# Fitting a nanobody to an acidic surface on a TfoX/Sxy regulator

A surface crowded with aspartate and glutamate poses a chemical problem. Its carboxylates are well solvated, and a binder that displaces their water must offer something in return, such as salt bridges, hydrogen bonds or nonpolar packing nearby. Our example is a largely helical site on a Cellulomonas transcriptional regulator of competence genes, from the TfoX/Sxy family.

Target sequence: MAGGRGTGTSGSAPRDGLLARVDALTAHHEDRETKRMFGGTAVMLDGVMAVAVMRDGLLVRVDPSQGPGLLREPGVEPFVMGGQEGSPGWVRVLAEVLEDDDELEEWVDRGVARARVLGALPDAGTRARRRRAARS

Starting nanobody (VHH): EVQLVESGGGLVQPGGSLRLSCAASGGIVRLNNAGWFRQAPGKEREFVAAIRWYRGSTAYADSVKGRFTISADNSKNTAYLQMNSLKPEDTAVYYCAKRRNGGYDDWGQGTLVTVSS

A model of the two together, with the target as the first chain:
């Protein structure tokens, strides 16, 4: 009896949960912090959110100019908050896509890369201030 | 229940061109990490080309470099193999495959390419 039950769980180790896998992929960033946001866990790099681990997928920060194209890809959905249209600077990648380690790495890299671009800009609020300054 | 379907094979003269397509269906399938393989009669299946579209990297077997080009259109969930300057030695059944977790687990049924005068 005892020997037969092991065959149902042998082969490969059970896969880590999405949060643990994202943690492993982002642990080397010295400025990394995590925060509870959007009903999940956000990975912050120098205060800029790169990705957020959600119950059923990953919220990924993207270049807004690429957002519409990405939303046409299988398993990529708009991020909708507050019942409004989705932001082109974010996409939600479904958990089914992320069961593939190569996909998870690529999507995390995309969010990290975009967060680094945003963190290198003079000021996240400068766009709003430039609009006000232009009126002067 | 992922299904990959190749198309575009056929008979072509030496020096000709063909474009193979690989379309995925049967769930959420992404061909952003895909490969092409081929098998000639009596030979083992061999690697032809691979793409990782996000990073823009491609790899080719030495025998096809400069003649074949792999690409993908994520919005159509389709991968392509453009085959130029075809030679009789390119005659084979061509298979597309989806790369998952460092390997190729999902395979199409193949499309026959015959290069003959």
């Amino acid at each position: 009896m005892a020997g037969g039950r092991g065959t149902g769980t042998s082969g490969s180790a059970p896969r880590d949960g999405l949060l643990a896998r994202v943690d492993a992929l982002t642990a080397h960033h010295e400025d990394r912090e995590t925060k509870r946001m959007f009903g999940g866990t956000a990975v912050m790099l120098d205060g800029v959110m790169a990705v957020a681990v959600m119950r059923d997928g990953l919220l990924v920060r993207v270049d807004p100019s690429q957002g519409p194209g990405l939303l046409r890809e299988p398993g990529v959905e708009p991020f909708v908050m507050g019942g409004q249209e989705g932001s082109p600077g974010w996409v939600r990648v479904l958990a089914e896509v992320l069961e593939d380690d190569d996909e998870l790495e690529e999507w995390v890299d995309r969010g990290v890369a975009r967060a680094r671009v945003l963190g290198a800009l003079p000021d996240a609020g400068t766009r709003a201030r430039r609009r006000r300054a232009a009126r002067s | 229940e992922v299904q990959l379907v190749e198309s575009g094979g056929g008979l072509v003269q030496p020096g000709g061109s063909l474009r193979l397509s690989c379309a995925a269906s049967g769930g959420i399938v992404r061909l952003n990490n895909a490969g092409w393989f081929r098998q000639a009669p009596g030979k083992e299946r061999e690697f032809v080309a691979a793409i990782r579209w996000y990073r823009g990297s491609t790899a080719y077997a030495d025998s096809v470099k400069g003649r074949f080009t792999i690409s993908a259109d994520n919005s159509k969930n389709t991968a392509y193999l453009q085959m130029n300057s075809l030679k009789p030695e390119d005659t084979a059944v061509y298979y597309c495959a989806k790369r998952r977790n460092g390997g190729y687990d999902d395979w199409g049924q193949g499309t026959l390419v015959t290069v003959s005068s």

All structures here are predictions, and effects on binding are inferred from them rather than measured. Residues are numbered sequentially along each chain, without an antibody numbering scheme. Mutations are always in the binder. Each mutant is built on the working design, the best so far, and replaces it only if predicted to bind better.

## 1. I28D

I28D seems to hurt predicted binding. In CDR1, I28 rests against target P74, G75 and E96. The mutant cannot be placed reliably, but aspartate plausibly both sacrifices nonpolar packing and brings a negative charge close to a glutamate.

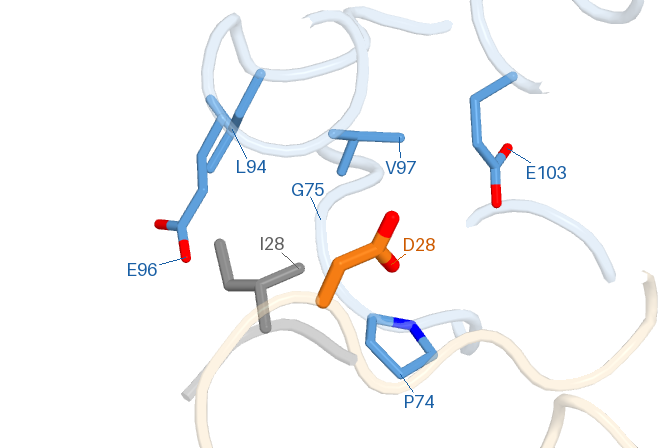
I28D overlaid on the earlier pose near target P74, G75 and E96, with the old side chain gray, the new one orange and target residues blue. Dashes in these pictures mark polar contacts in a single prediction; only those that persist from model to model count as bonds in the text.

## 2. N33A, Y54F, N101D

This mutant's predicted binding is weaker than the working design's. N33 in CDR1 hydrogen-bonds to target E106. Y54 in CDR2 lies against target E106, D109 and R110 and bonds to the R110 backbone, while N101 in CDR3 bonds to target D100 and D101. Removing two polar groups and adding an acid could each be costly, and without a dependable pose the blame cannot be divided.

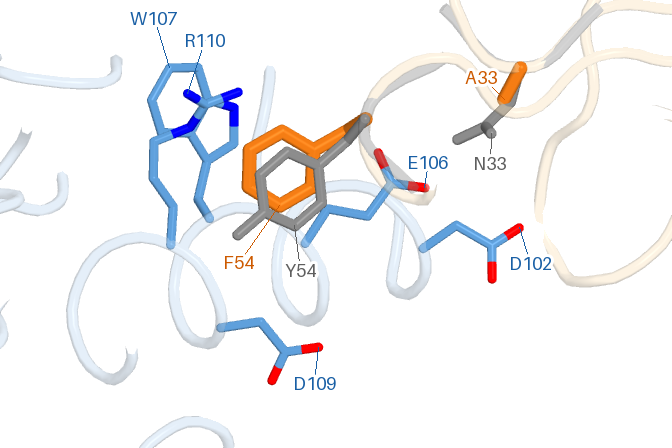
Y54F and N33A overlaid on the earlier pose near target E106, D109 and R110.

## 3. Y54W

Judged against the working design, Y54W confers diminished binding in the model. Tryptophan keeps an aromatic surface but is bulkier and lacks the hydroxyl. No clear binding geometry emerges, so a poor fit along target E106, D109 and R110 is only an inference.

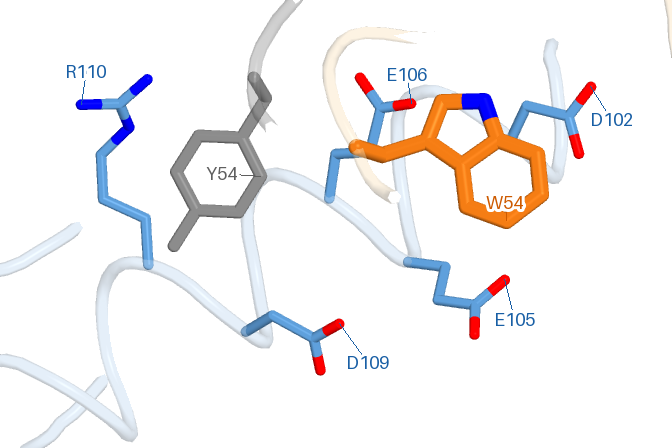
Y54W overlaid on the earlier pose beside target E106, D109 and R110.

## 4. W53S

If W53S is made, binding is expected to be poorer. W53 in CDR2 only grazes target E73 and R110, and the serine mutant's placement is uncertain. Such sparse contacts do not explain the loss.

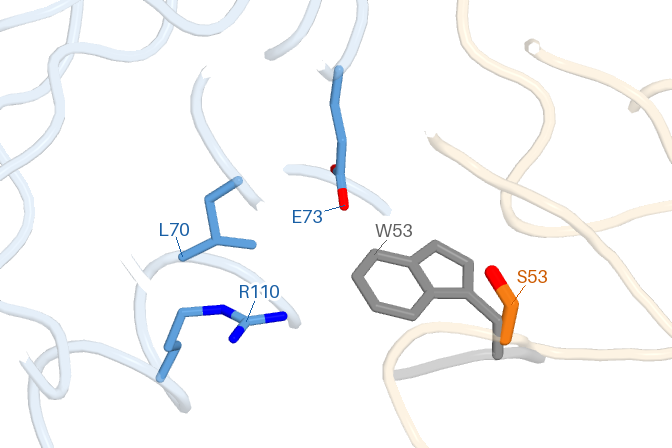
W53S overlaid on the earlier pose near target L70, E73 and R110.

## 5. Y54F, N101S, G102R

The modelled mutant seems to bind less strongly than the working design. Y54 loses its hydroxyl, N101 loses its amide, and binder G102, which just brushes target D102, becomes a large cation. Arginine might seem a natural partner for that acid, but the combination yields no trustworthy complex in which to judge it.

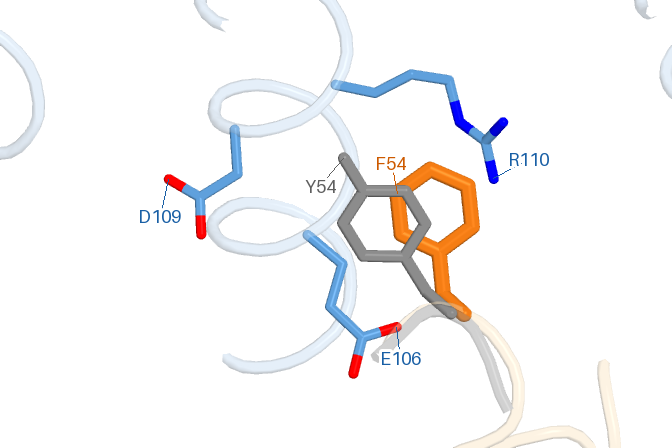
Y54F overlaid on the earlier pose beside target E106, D109 and R110.

## 6. N32D, R55K, K98V

By prediction, these mutations may render the binder less potent. N32 in CDR1 hydrogen-bonds to target E106, while R55 in CDR2 and K98 in CDR3 form salt bridges with target D109 and E103, respectively. The mutant's pose is unresolved. Gaining an acid and losing a base probably suits this negative surface poorly.

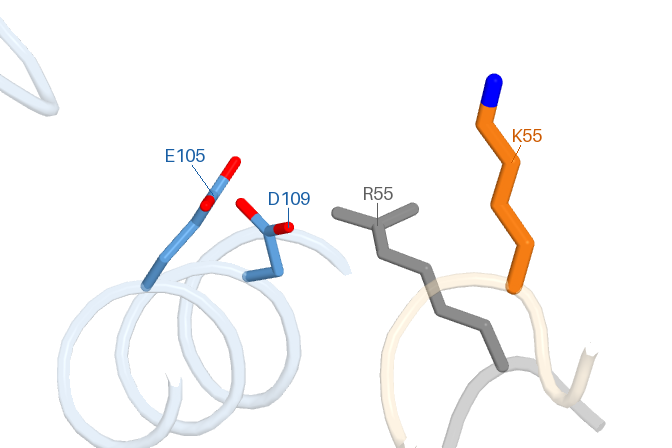
R55K overlaid on the earlier pose near target E105 and D109.

## 7. N33S, W53T, R55N

These mutations together seem to hurt computed binding. Serine shortens the side chain that reaches target E106, threonine replaces a marginally engaged ring, and asparagine cannot form R55's salt bridge with target D109. The lost charge is a reasonable suspect, although no firm pose supports it.

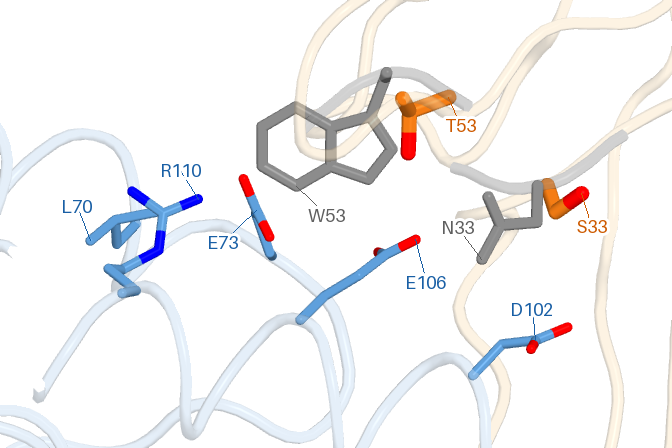
N33S and W53T overlaid on the earlier pose near target E73, E106 and R110.

## 8. R100W

For the R100W mutant, predicted binding is weaker than for the working design. R100 in CDR3 makes only glancing contact with target D100 and D102. The model cannot settle on a position for the mutant, and the contacts leave the decline unexplained.

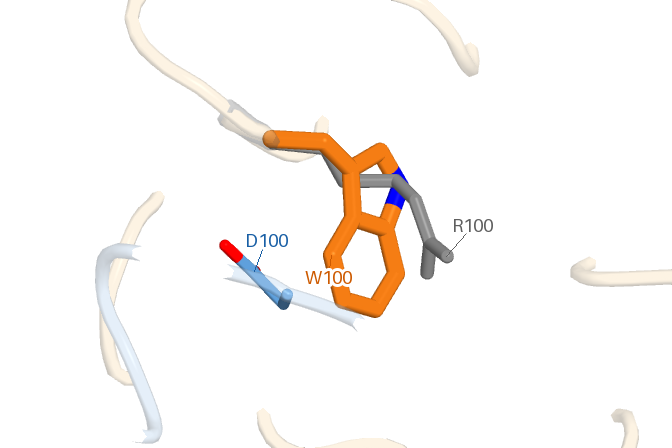
R100W overlaid on the earlier pose near target D100.

## 9. I28R, R30T, N101D

Against the working design, this combination confers diminished predicted binding. R30 in CDR1 forms salt bridges with target E73 and E103, bonds to the P74 backbone, and lies against V97 and W107. Threonine is unlikely to replace all that. The mutant also puts charges at the I28 packing site and at N101, and has no reliable pose to separate the effects.

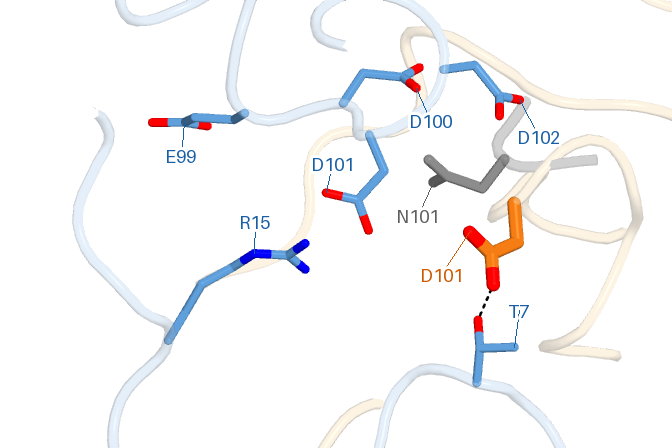
N101D near target E99, D100, D101 and D102.

## 10. I28E, Y54N, R55T

With these mutations, modelled binding is likely to be poorer. They put an acid near target E96, remove the ring lying along target E106 and D109, and give up the salt bridge to D109. Any of these could contribute, as the new geometry is uncertain. The starting sequence remains the working design.

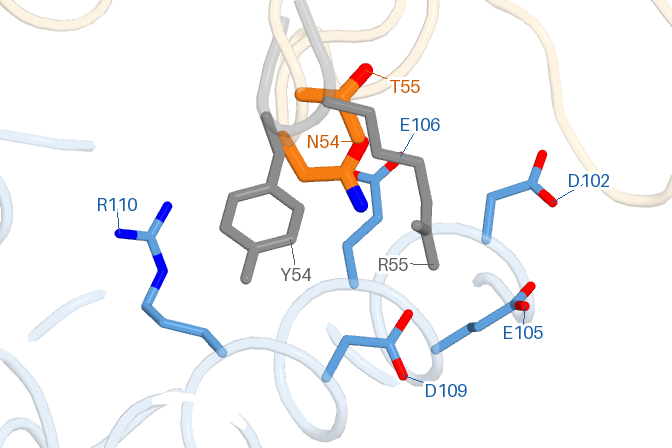
Y54N and R55T overlaid on the earlier pose near target E106, D109 and R110.

## 11. V29L, N32R, R52K

This mutant appears, in the model, to bind more strongly than the working design. V29 in CDR1 hardly reaches target P74, whereas L29 packs against target V97. N32's hydrogen bond to target E106 gives way to R32 salt bridges with both E103 and E106. In CDR2, R52 pairs with target E106, whereas K52 pairs with D102 and E105.

The binder also shifts. I28 trades target G75 for V97, Y54 gains target D102 and E105, and R30 loses its P74 bond and V97 packing. Broader charge pairing and new nonpolar contact probably outweigh the losses, though no single mutation can take the credit. All three are carried forward.

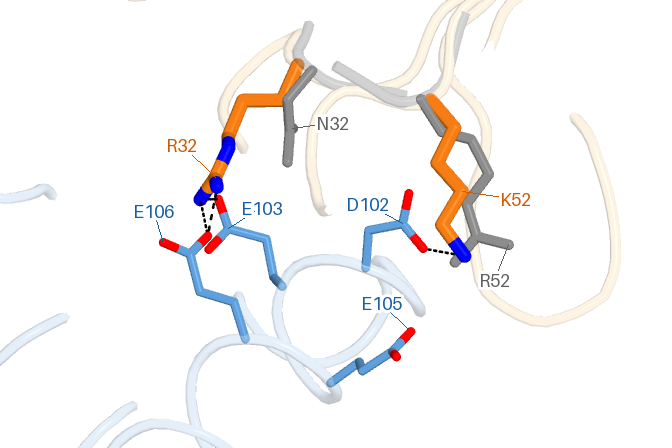
R52K and N32R near target D102, E103, E105 and E106, with the old binder overlaid on the new pose.

## 12. W53A

W53A may make the binder more potent than the working design, according to the prediction. W53 now only skims target D102, whereas the A53 backbone hydrogen-bonds to it. As the pose moves again, R32 gains a salt bridge to target D102, K52 loses both of its bridges, and Y54 stops packing on D102.

Removing the ring may let the backbone approach the acid. Smallness alone is not enough to explain this, since W53S fares worse in the starting design, so the benefit may depend on alanine or on the new pose. W53A is kept.

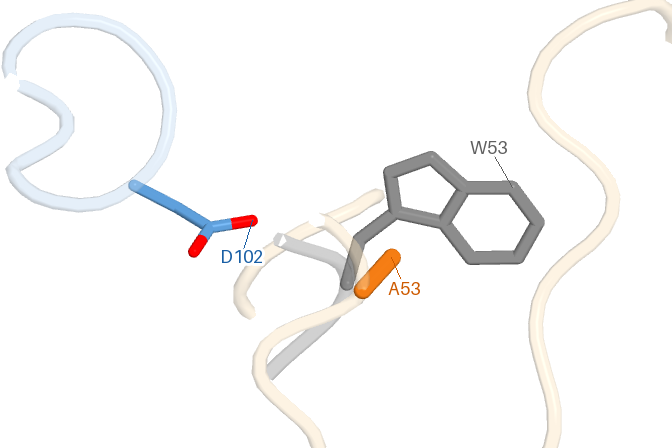
W53A beside target D102.

## 13. K52R

K52R seems to hurt predicted binding. K52 simply packs against target D102, while arginine keeps that contact and adds salt bridges to D102 and E105. Y54 regains packing on target D102 and binder D105 pairs with target R15, but R32 loses its bridge to D102. The two arginines may compete for that carboxylate, so added salt bridges need not help. Lysine stays.

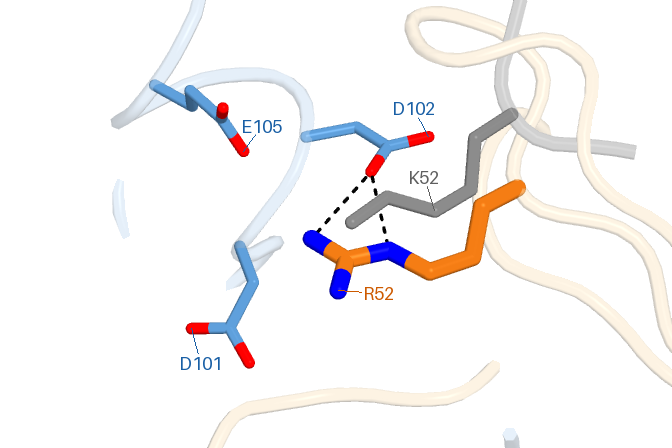
K52R near target D101, D102 and E105.

## 14. R100Q

The R100Q mutant's computed binding is far weaker than the working design's. In the current pose, R100 lies against target E99 and forms a salt bridge with it. Glutamine offers neither the charge nor as much side-chain surface. Either might matter, and the mutant cannot be positioned well enough to tell.

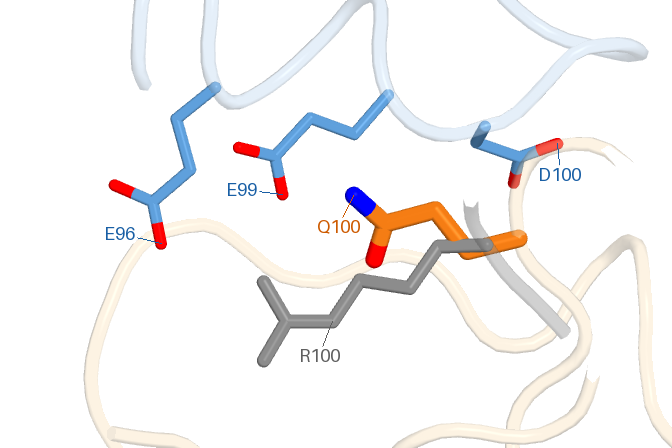
R100Q overlaid on the earlier pose near target E96, E99 and D100.

## 15. N101D

Judged against the working design, N101D confers greatly diminished binding in the model. N101 now packs against target E99, shares a backbone-to-backbone hydrogen bond with it, and bonds through its backbone to target R15. Aspartate is nearly the same shape, so repulsion from target E99, D100 and D101 is the likely problem, although no convincing pose is found.

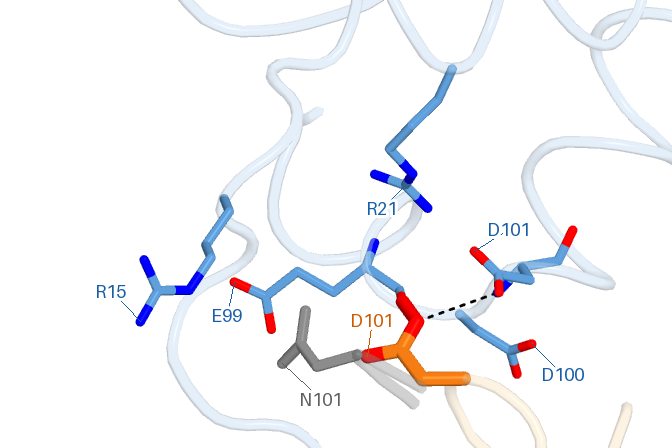
N101D near target R15, E99, D100 and D101.

## 16. K52N

If K52N is made, binding is predicted to be much poorer. Lysine's packing against target D102 is replaced by a faint contact with E105. The binder shifts, and although N33 and Y54 gain contacts with target D102, R32 loses its bridge there, I28 leaves target V97 and L29 leaves target E96. As with arginine, replacing lysine disturbs R32, suggesting that K52 supports the surrounding arrangement.

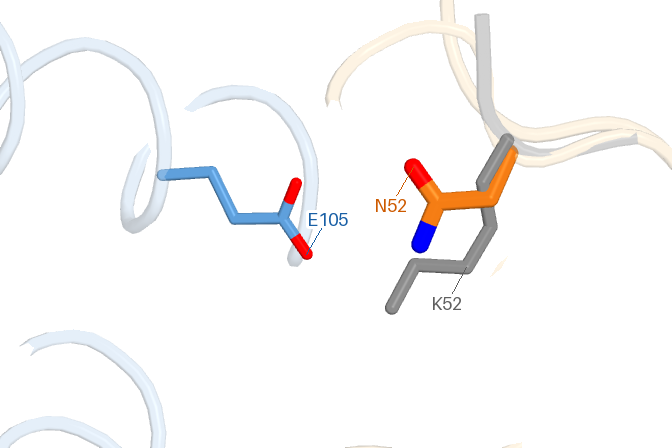
K52N near target E105, with the old binder overlaid on the new pose.

## 17. Y54F

The Y54F mutant seems to bind far less strongly than the working design in the prediction. Y54 lies along target E105, E106 and D109, hydrogen-bonds to D109, and uses its backbone to bond to target D102. Phenylalanine removes only the hydroxyl, yet the pose becomes uncertain. This points to the D109 hydrogen bond as an important anchor.

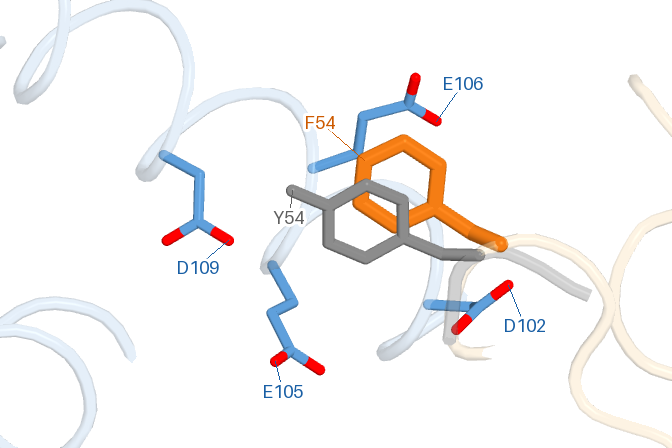
Y54F overlaid on the earlier pose beside target D102, E105, E106 and D109.

## 18. R100Y

R100Y may render the binder more potent than the working design, as modelled. Tyrosine gives up the salt bridge to target E99 but keeps the packing, and the pose shifts. Charge is therefore apparently dispensable here. The ring may supply surface that glutamine lacks, though tryptophan's loss in the starting design argues against a general preference for aromatics. The contacts do not fully explain the gain. R100Y is kept.

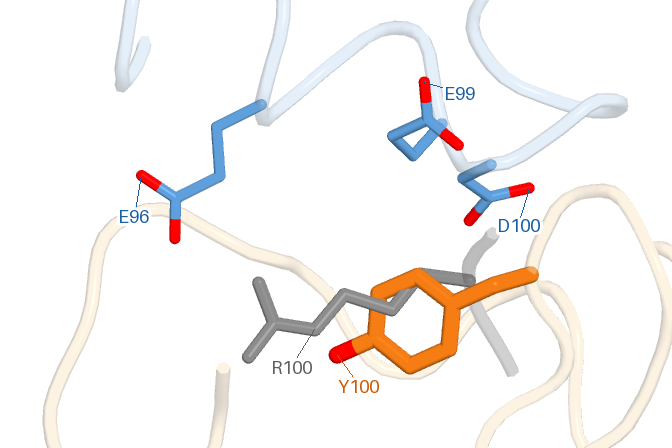
R100Y near target E96, E99 and D100.

## The resulting design

The best design overall carries V29L, N32R, R52K, W53A and R100Y. It is predicted to bind far better than the starting nanobody, with moderate confidence in the modelled interface.

Final sequence: EVQLVESGGGLVQPGGSLRLSCAASGGILRLRNAGWFRQAPGKEREFVAAIKAYRGSTAYADSVKGRFTISADNSKNTAYLQMNSLKPEDTAVYYCAKRYNGGYDDWGQGTLVTVSS

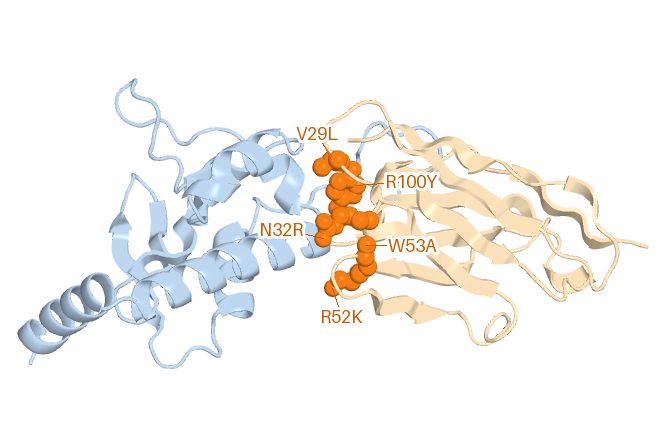
The final complex, with the target pale blue, the binder pale orange and side chains that differ from the start as orange spheres.

## What this target wants from a binder

The predictions favor well-placed cations facing the target's acids. Binder R32 engages target D102, E103 and E106, R30 pairs with E103, R55 with E105 and D109, and K98 with D100. Beside them, nonpolar I28 and L29 cover target E96 and V97. Most of these roles rest on modelled contacts and combined mutations.

Single mutations give sharper guidance. In CDR2, the predictions favor lysine at 52 against target D102, alanine at 53 with its backbone bonding to that same acid, and tyrosine at 54 with its hydroxyl available to target D109. In CDR3, they favor tyrosine at 100 and neutral asparagine at 101, both against target E99.

They disfavor acids at binder positions 28 and 101, arginine or asparagine at 52, glutamine at 100, and the tested replacements for Y54. They also caution against maximizing salt bridges: a side chain here is best judged by what it does to its neighbors and to the pose as a whole.